Student: What surface does this antibody Fv cover on its target, a winged helix-turn-helix domain-containing protein?

Target: MNDNPNIQESESQCKRILAYLLNGSRITSLEALRLFGCMRLASRISDLRKSHPEIKFKATRVETTTGKRVAQYYIESIQ

Starting design: VH: EVQLVESGGGLVQPGGSLRLSCAASEITNNFLLMRWVRQAPGKGLEWVSDIYNPSLKFYADSVKGRFSISRDNSKNTMYLQMSDLRAEDTAVYYCARNVLIGGEWFGVWGQGTTVTVSS VL: DIQMTQSPASLSASVGDRVTISCQASQDVVYKLNWYQHKPGRAPKLLIFDAPNLYTGVPSRFSGSGSGTHFTLTISSLQPEDIATYYCLQNLHPPSTFGGGTKVEIK

The predicted pose of the binder on its target:
């Protein structure tokens, strides 16, 4: 169970996504797929909320170039 | 304006230990992103380590298991604990940090501190 | 780890020349590519961030371009104060990695 490659991959994705967001970037599912091979961004954000309860992960809706509205995640900036 | 000052460099024997400090002149926010970069004599810049928070740190393969990055926010100071030092660790060590919240611009750098690992 | 390959390793040019330095990433870094100028005895200086963006206070003769795996830094008219070593850095995938550097000299 603990040696499941999918678990190890999701933990690696979480770490990379967290670093990306902590650098002030924002991320959508398409960006997560392109940048990190992550197909399940909402799940990774949920994992991050659990493992880092001190960090406020926020979501907003943004429009893609094709007119679709998708979630964009970011870390709430401080003043 | 923020200034960074490295300290703690010196001459040390192989296998020895040394702790570098990087002090910031002003208190910064909770998401202070800080970095160590080094340059060995005659070589290029080499990234060494990043700290984003106490649970999210990254290391170059060349220093994993030997170097430990940490931060004391109450002192506005980042540290690099170096252990099992080798000749190839001889370098000028620079610290750097984020310039702006919401940006990935490591535009604030210290002037460096020199570490020499020699018998 | 992502390897960054710069070319050329060194170059010599005249004042006023257009200089181009290239940087190749071993993996897609999208646009997360920075350029730094480093002179001996001084701290590295950020020139360009996130591929084409000029950092505040950097002369407009510096420009960056590229995306994905291939990036360039251009100095449109080389000046004497531009003698330095230039480094690219990918800042997308930890561990962040520098290119090997390009030493620029004046003839």
């Amino acid at each position: 169970m603990n040696d499941n490659p999918n678990i190890q991959e999701s933990e690696s994705q979480c770490k990379r996504i967290l670093a990306y967001l902590l650098n002030g970037s924002r991320i959508t599912s398409l960006e997560a797929l392109r940048l990190f091979g992550c197909m399940r961004l909402a799940s990774r954000i949920s994992d991050l909320r659990k493992s880092h309860p001190e960090i406020k992960f926020k979501a907003t809706r943004v429009e893609t170039t094709t007119g679709k509205r998708v979630a964009q995640y970011y870390i709430e900036s401080i003043q | 304006e923020v200034q960074l000052v490295e300290s703690g460099g010196g001459l040390v024997q192989p296998g020895g230990s040394l702790r570098l400090s990087c002090a910031a002149s002003e208190i910064t926010n909770n998401f202070l992103l800080m970095r160590w970069v080094r340059q060995a004599p005659g070589k290029g810049l080499e990234w060494v380590s990043d700290i984003y928070n106490p649970s999210l740190k990254f290391y170059a393969d060349s220093v994993k298991g030997r170097f430990s990055i940490s931060r004391d926010n109450s002192k506005n100071t980042m540290y690099l604990q170096m252990s099992d030092l080798r000749a190839e660790d001889t370098a000028v060590y620079y610290c750097a940090r984020n310039v702006l919240i919401g940006g990935e611009w490591f535009g604030v750098w210290g002037q460096g501190t020199t570490v020499t690992v020699s018998s | 780890d992502i390897q960054m390959t710069q070319s050329p390793a060194s170059l010599s040019a005249s004042v006023g020349d257009r200089v181009t330095i290239s940087c190749q990433a071993s993996q897609d870094v999208v646009y997360k590519l920075n350029w730094y100028q480093h002179k001996p005895g001084r701290a590295p200086k950020l020139l360009i961030f996130d591929a084409p963006n000029l950092y505040t206070g950097v002369p407009s003769r510096f420009s960056g371009s590229g995306s994905g795996t291939h990036f360039t830094l251009t100095i449109s008219s080389l000046q004497p104060e531009d003698i330095a070593t230039y480094y690219c850095l990918q800042n997308l995938h930890p561990p962040s990695t520098f290119g090997g550097g390009t030493k620029v000299e004046i003839k």

Tutor: Mainly a helical patch with its neighboring loops. Heavy-chain residues lie over A19, L22 and N23, and light-chain residues over Y20, R34, L35 and F36. Numbering is sequential along each chain, and residues without a chain name are the target's. All structures and binding effects here come from computation, not measurement.

Student: With the starting design as the reference, what does heavy-chain F58Y do?

Tutor: It is predicted to be tolerated. The CDR-H2 phenylalanine rests on A19, whereas tyrosine finds no steady partner, and the pose shifts. That contact seems dispensable, but nothing is gained, so the reference stays.

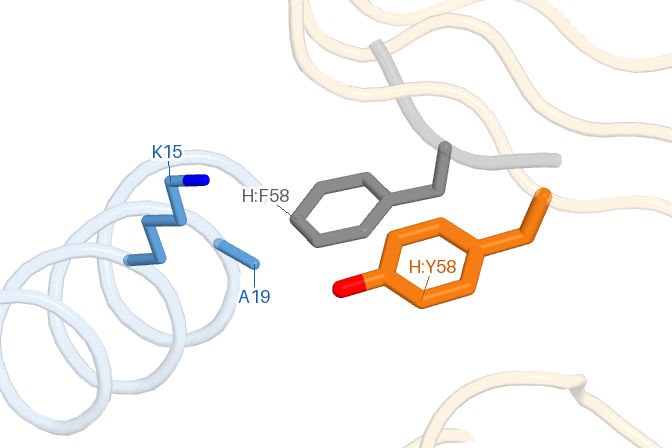
Heavy-chain F58Y near K15 and A19, with the old side chain gray, the new one orange and target residues blue. Only one of the repeated predictions is pictured each time, with dashes for its possible hydrogen bonds; the text counts only contacts that most of the models share.

Student: And heavy-chain N30R, in CDR-H1?

Tutor: Predicted affinity is about the same. Asparagine has no stable contact, and the longer arginine only brushes I78 and Q79, with no salt bridge. We leave it out.

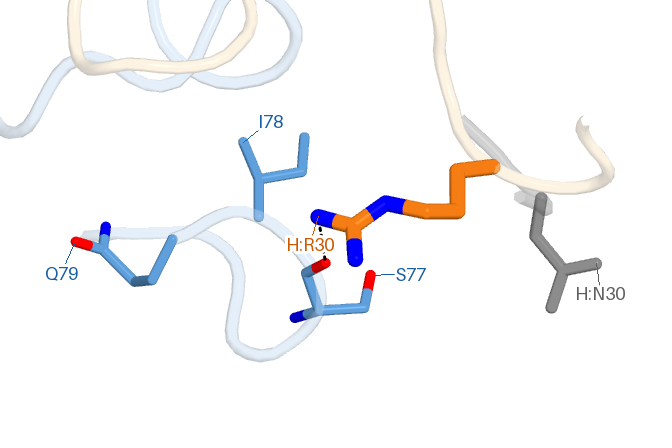
Heavy-chain N30R with target I78 and Q79.

Student: What about heavy-chain F58M + light-chain L92I?

Tutor: The pair performs on a par with the reference in silico and is not kept. In a shifted pose, methionine only grazes A19, while the CDR-L3 isoleucine retains leucine's contacts with Y20 and L35 and adds F36. Both positions stay hydrophobic, which may explain the tolerance.

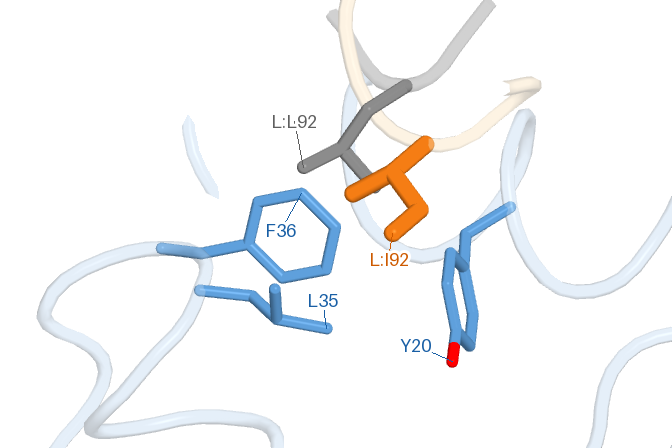
Light-chain L92I with target Y20, L35 and F36.

Student: How does heavy-chain F31L fare?

Tutor: The modelled interface holds level. The CDR-H1 ring lies against L22, I55 and I78, and the smaller leucine keeps only I55. A hydrogen bond gained from light-chain K32 to the N23 backbone may compensate. The reference stands.

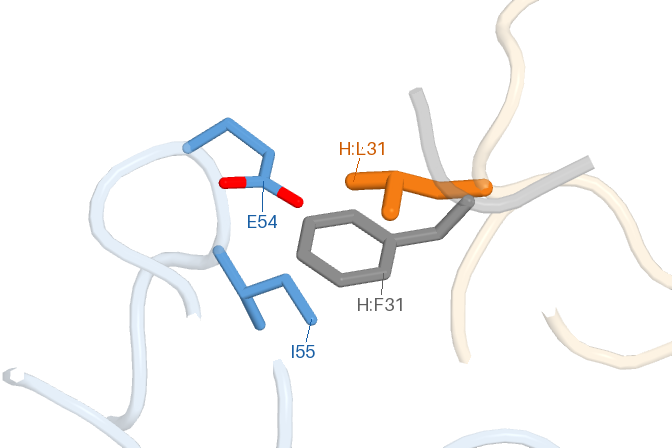
Heavy-chain F31L near target E54 and I55, with the old binder overlaid on the new pose.

Student: What happens with light-chain L92E?

Tutor: Predicted affinity is lower, so we discard it. Leucine nestles against Y20 and L35; with glutamate, the binder cannot be placed reliably. Since isoleucine fits here, the likely problem is burying a charge against a nonpolar patch.

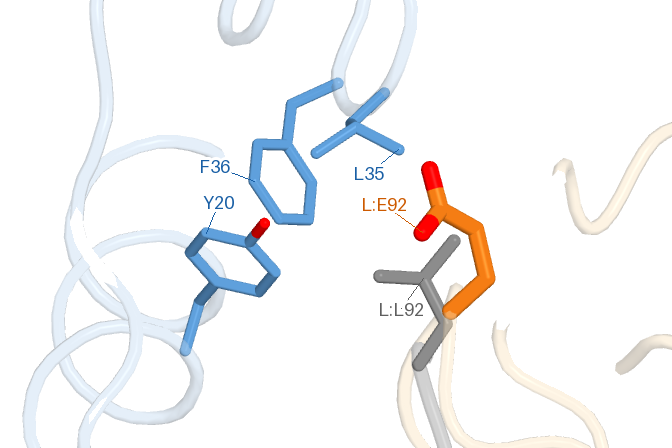
Light-chain L92E overlaid on the earlier pose, with target Y20, L35 and F36.

Student: And heavy-chain G103W, in CDR-H3?

Tutor: It is predicted to be tolerated, no more. Glycine skims G24, whereas tryptophan leans on S77 and hydrogen-bonds to it. These added contacts bring no clear benefit, and glycine stays.

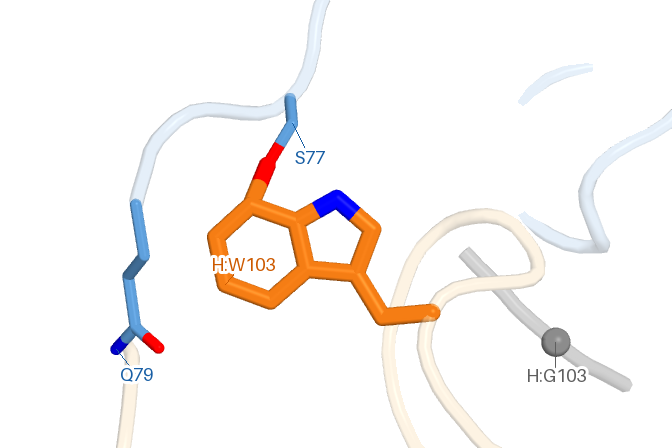
Heavy-chain G103W with target S77 and Q79, with the old binder overlaid on the new pose.

Student: What does light-chain V30N do?

Tutor: The modelled interface improves, making this the new reference. In CDR-L1, valine offers only contact with L35. Asparagine preserves that and adds hydrogen bonds to Y20 and R34. Its small amide, able to both donate and accept, seems to suit the polar rim of this hydrophobic patch.

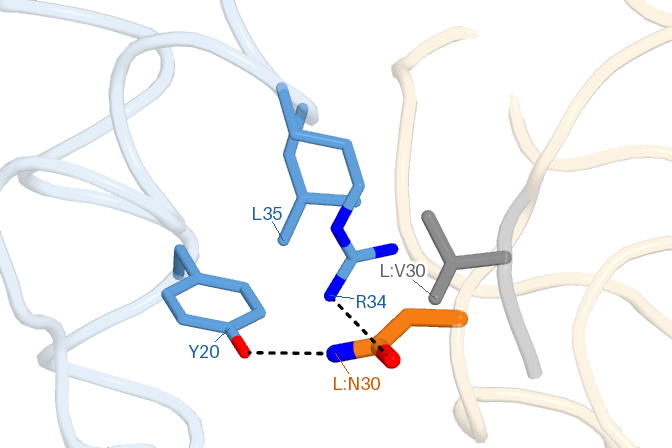
Light-chain V30N with target Y20, R34 and L35.

Student: How about heavy-chain I101R?

Tutor: Predicted affinity is essentially unchanged. The CDR-H3 isoleucine touches S77, and arginine settles on nothing, so that contact probably contributes little. We keep isoleucine.

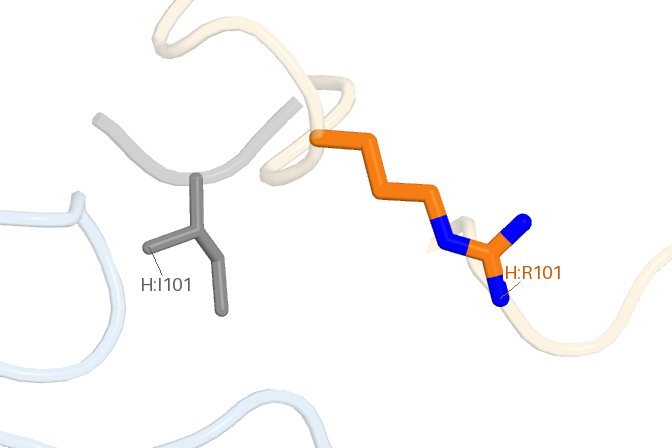
Heavy-chain I101R, with the old binder overlaid on the new pose and no target residue near enough to show.

Student: What comes of heavy-chain F31L + Y52Q?

Tutor: The pair is predicted to be severely damaging and is dropped. In the reference, the phenylalanine covers L22 and I55, while the CDR-H2 tyrosine covers A19, L22 and N23 and hydrogen-bonds to N23. The variant has no trustworthy placement. Heavy-chain F31L alone is tolerated in the starting design, which casts suspicion on the glutamine, but losing both rings over L22 could be the cause.

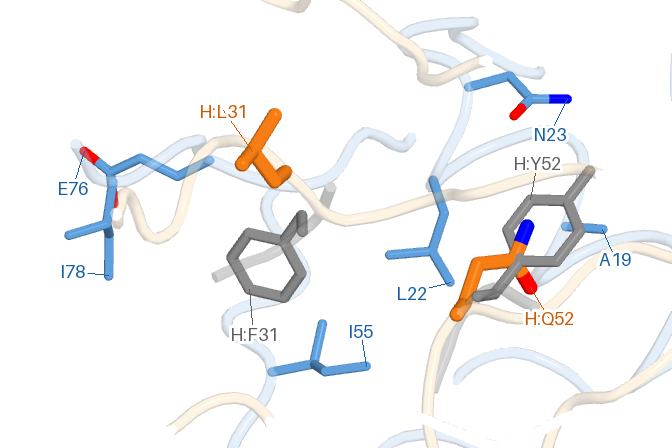
Heavy-chain F31L + Y52Q overlaid on the earlier pose, with target A19, L22, N23 and I55.

Student: And heavy-chain N29Y + light-chain P94Y?

Tutor: This pair outperforms the reference in silico, and both changes carry forward. In CDR-H1, asparagine's contact with Q79 gives way to tyrosine's faint touch on I78. In CDR-L3, proline has no steady partner, and tyrosine just reaches A19 and N23. Such slight contacts hardly explain the gain, and this round cannot credit either change alone.

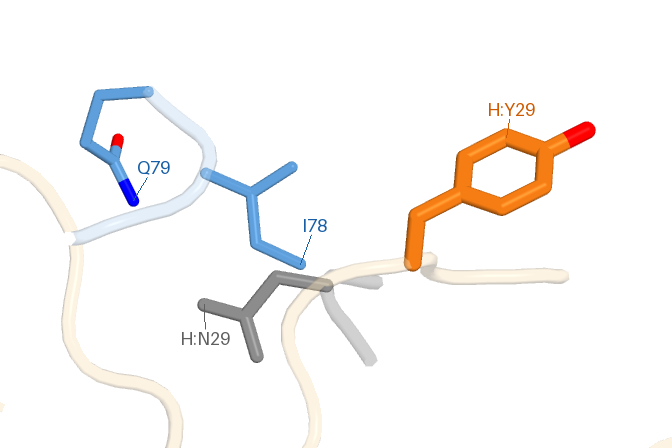
Heavy-chain N29Y with target I78 and Q79.

Student: What if we then make light-chain Y94F?

Tutor: The modelled interface deteriorates, so tyrosine stays. Phenylalanine sits more firmly on A19 but no longer reaches N23, and heavy-chain L100 loses G24. Only the hydroxyl is removed, suggesting that a polar tip near N23 matters.

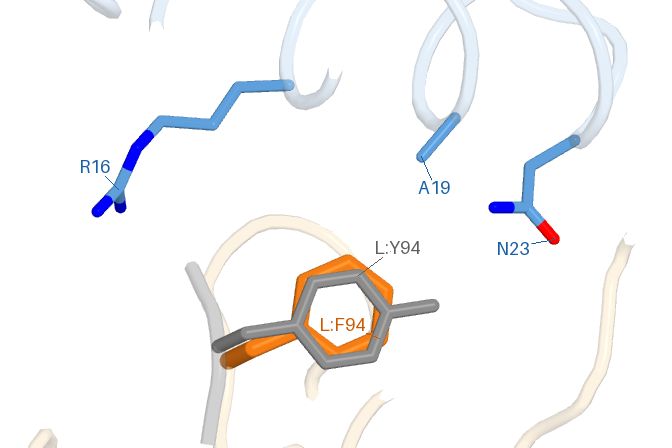
Light-chain Y94F with target R16, A19 and N23.

Student: What about its neighbor, light-chain H93D?

Tutor: Predicted affinity is higher, and this becomes the reference. Histidine merely grazes L35, whereas aspartate lies against R16 and forms a salt bridge with it. Pairing with that positive charge plausibly drives the gain, though a new hydrogen bond from heavy-chain N53 to E54 may also help.

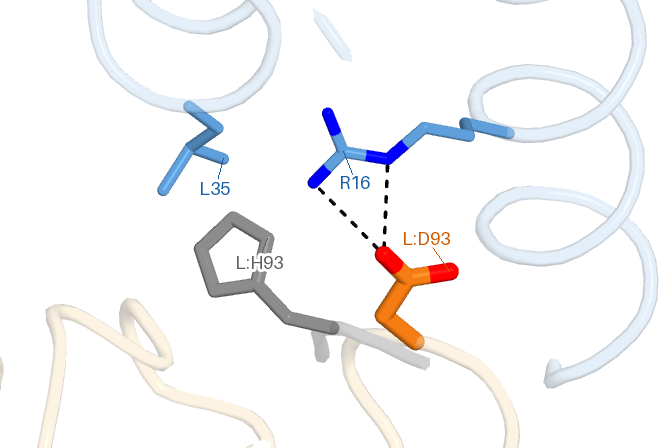
Light-chain H93D with target R16 and L35.

Student: How does heavy-chain I101V + light-chain D28Q do?

Tutor: It underperforms in silico and is set aside. Valine loses isoleucine's contact with S77. In CDR-L1, glutamine keeps aspartate's contact with L35 but, being neutral, gives up the salt bridge to R34. Since heavy-chain I101R also loses S77 and is tolerated, I suspect the salt bridge, though the pair cannot prove it.

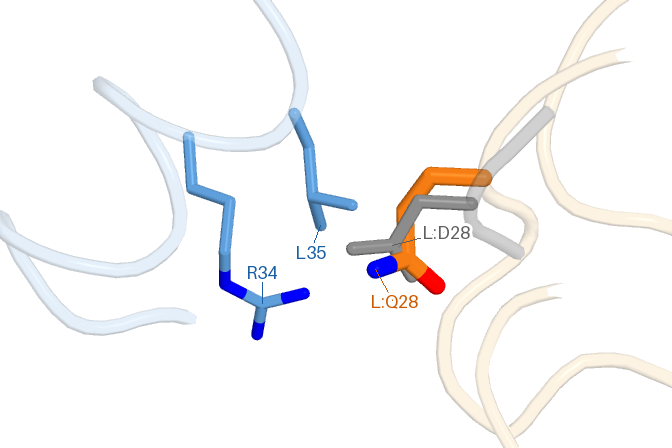
Light-chain D28Q with target R34 and L35.

Student: And heavy-chain Y52F?

Tutor: That is predicted to be damaging, so the reference stands. Tyrosine now spans L22 and I55, while phenylalanine holds only L22, and heavy-chain L56 slips off H52. The tyrosine makes no hydrogen bond in this reference, so its hydroxyl may instead extend its reach or help seat the loop.

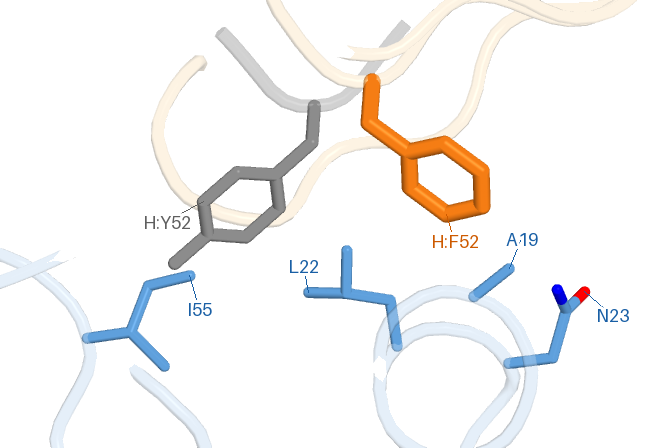
Heavy-chain Y52F with target A19, L22, N23 and I55.

Student: What does light-chain N30E give?

Tutor: Predicted affinity is far lower, and we reject it. Asparagine by now hydrogen-bonds to Y20, E31 and R34 and touches L35. Glutamate gains a salt bridge to R34 but gives up that network and brings its negative charge close to E31, and the pose shifts. Repulsion and lost hydrogen bonds probably outweigh the new pairing.

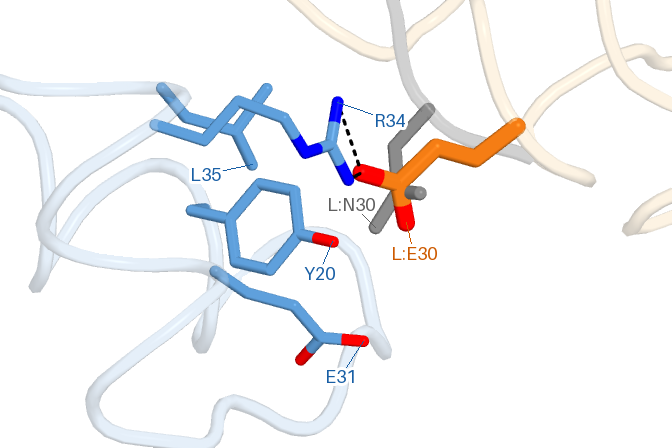
Light-chain N30E with target Y20, E31, R34 and L35.

Student: How about light-chain K32N, also in CDR-L1?

Tutor: The modelled interface deteriorates sharply, so lysine remains. It stretches along Y20 and S25, hydrogen-bonding to S25 and the N23 backbone. Asparagine keeps the Y20 contact and the S25 bond but seems too short to reach that backbone. Light-chain N30 also loses its bond to E31.

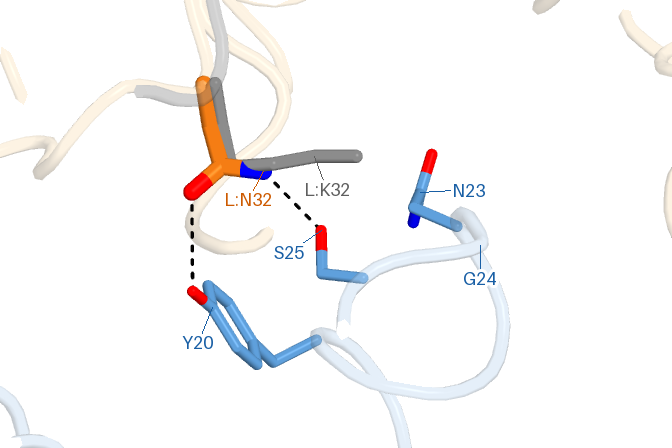
Light-chain K32N with target Y20, N23, G24 and S25.

Student: And light-chain D28I?

Tutor: It underperforms in silico and is not adopted. Aspartate pairs with R34 and touches L35; isoleucine only brushes R34, and the pose shifts, costing hydrogen bonds to E31 and E54. As with glutamine here, the salt bridge disappears, which supports a role for the negative charge.

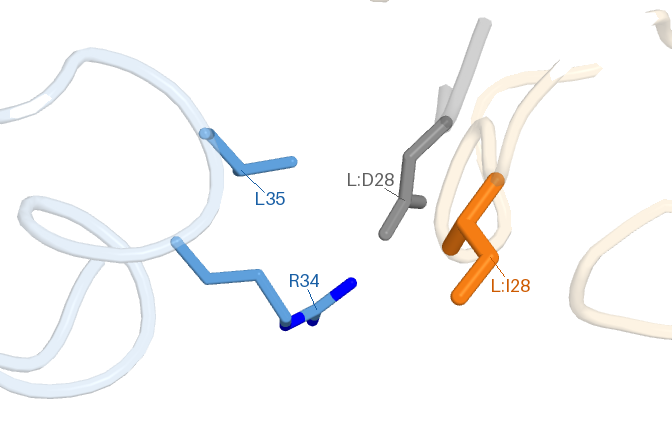
Light-chain D28I with target R34 and L35.

Student: Which design is best overall?

Tutor: The one carrying heavy-chain N29Y and light-chain V30N + H93D + P94Y. Its predicted affinity is far higher than the starting design's, and its interface is modelled with confidence. In it, light-chain Y94 hydrogen-bonds to N23, consistent with the hydroxyl mattering.

Final design: VH: EVQLVESGGGLVQPGGSLRLSCAASEITYNFLLMRWVRQAPGKGLEWVSDIYNPSLKFYADSVKGRFSISRDNSKNTMYLQMSDLRAEDTAVYYCARNVLIGGEWFGVWGQGTTVTVSS VL: DIQMTQSPASLSASVGDRVTISCQASQDVNYKLNWYQHKPGRAPKLLIFDAPNLYTGVPSRFSGSGSGTHFTLTISSLQPEDIATYYCLQNLDYPSTFGGGTKVEIK

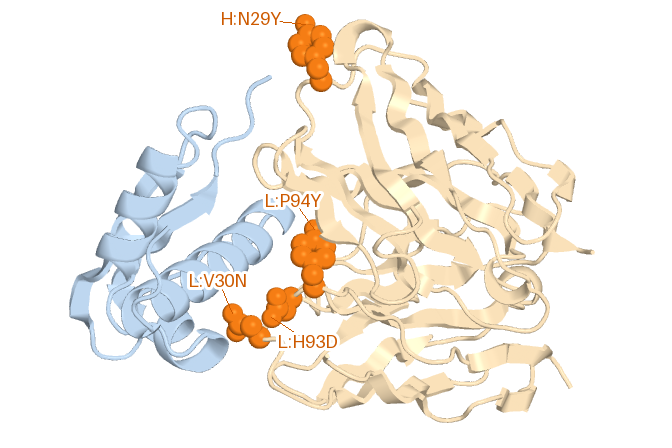
The whole final complex, with the target pale blue, the binder pale orange and side chains that differ from the start as orange spheres.

Student: So what does this target want from a binder?

Tutor: The predictions favor hydrophobic cover surrounded by well-matched polar groups. Light-chain position 92 suits leucine or isoleucine against Y20, L35 and F36, and heavy-chain position 52 prefers tyrosine over L22 and I55. Around these, the light chain does best with aspartates at 28 and 93 facing R34 and R16, a neutral amide at 30 linking Y20, E31 and R34, a long lysine at 32 reaching the N23 backbone, and tyrosine at 94 beside N23. Heavy-chain positions 30, 58, 101 and 103 look more forgiving.

The predictions argue against putting an acid on the hydrophobic patch or beside E31, neutralizing light-chain D28, shortening light-chain K32, or stripping the hydroxyl from heavy-chain Y52 or light-chain Y94.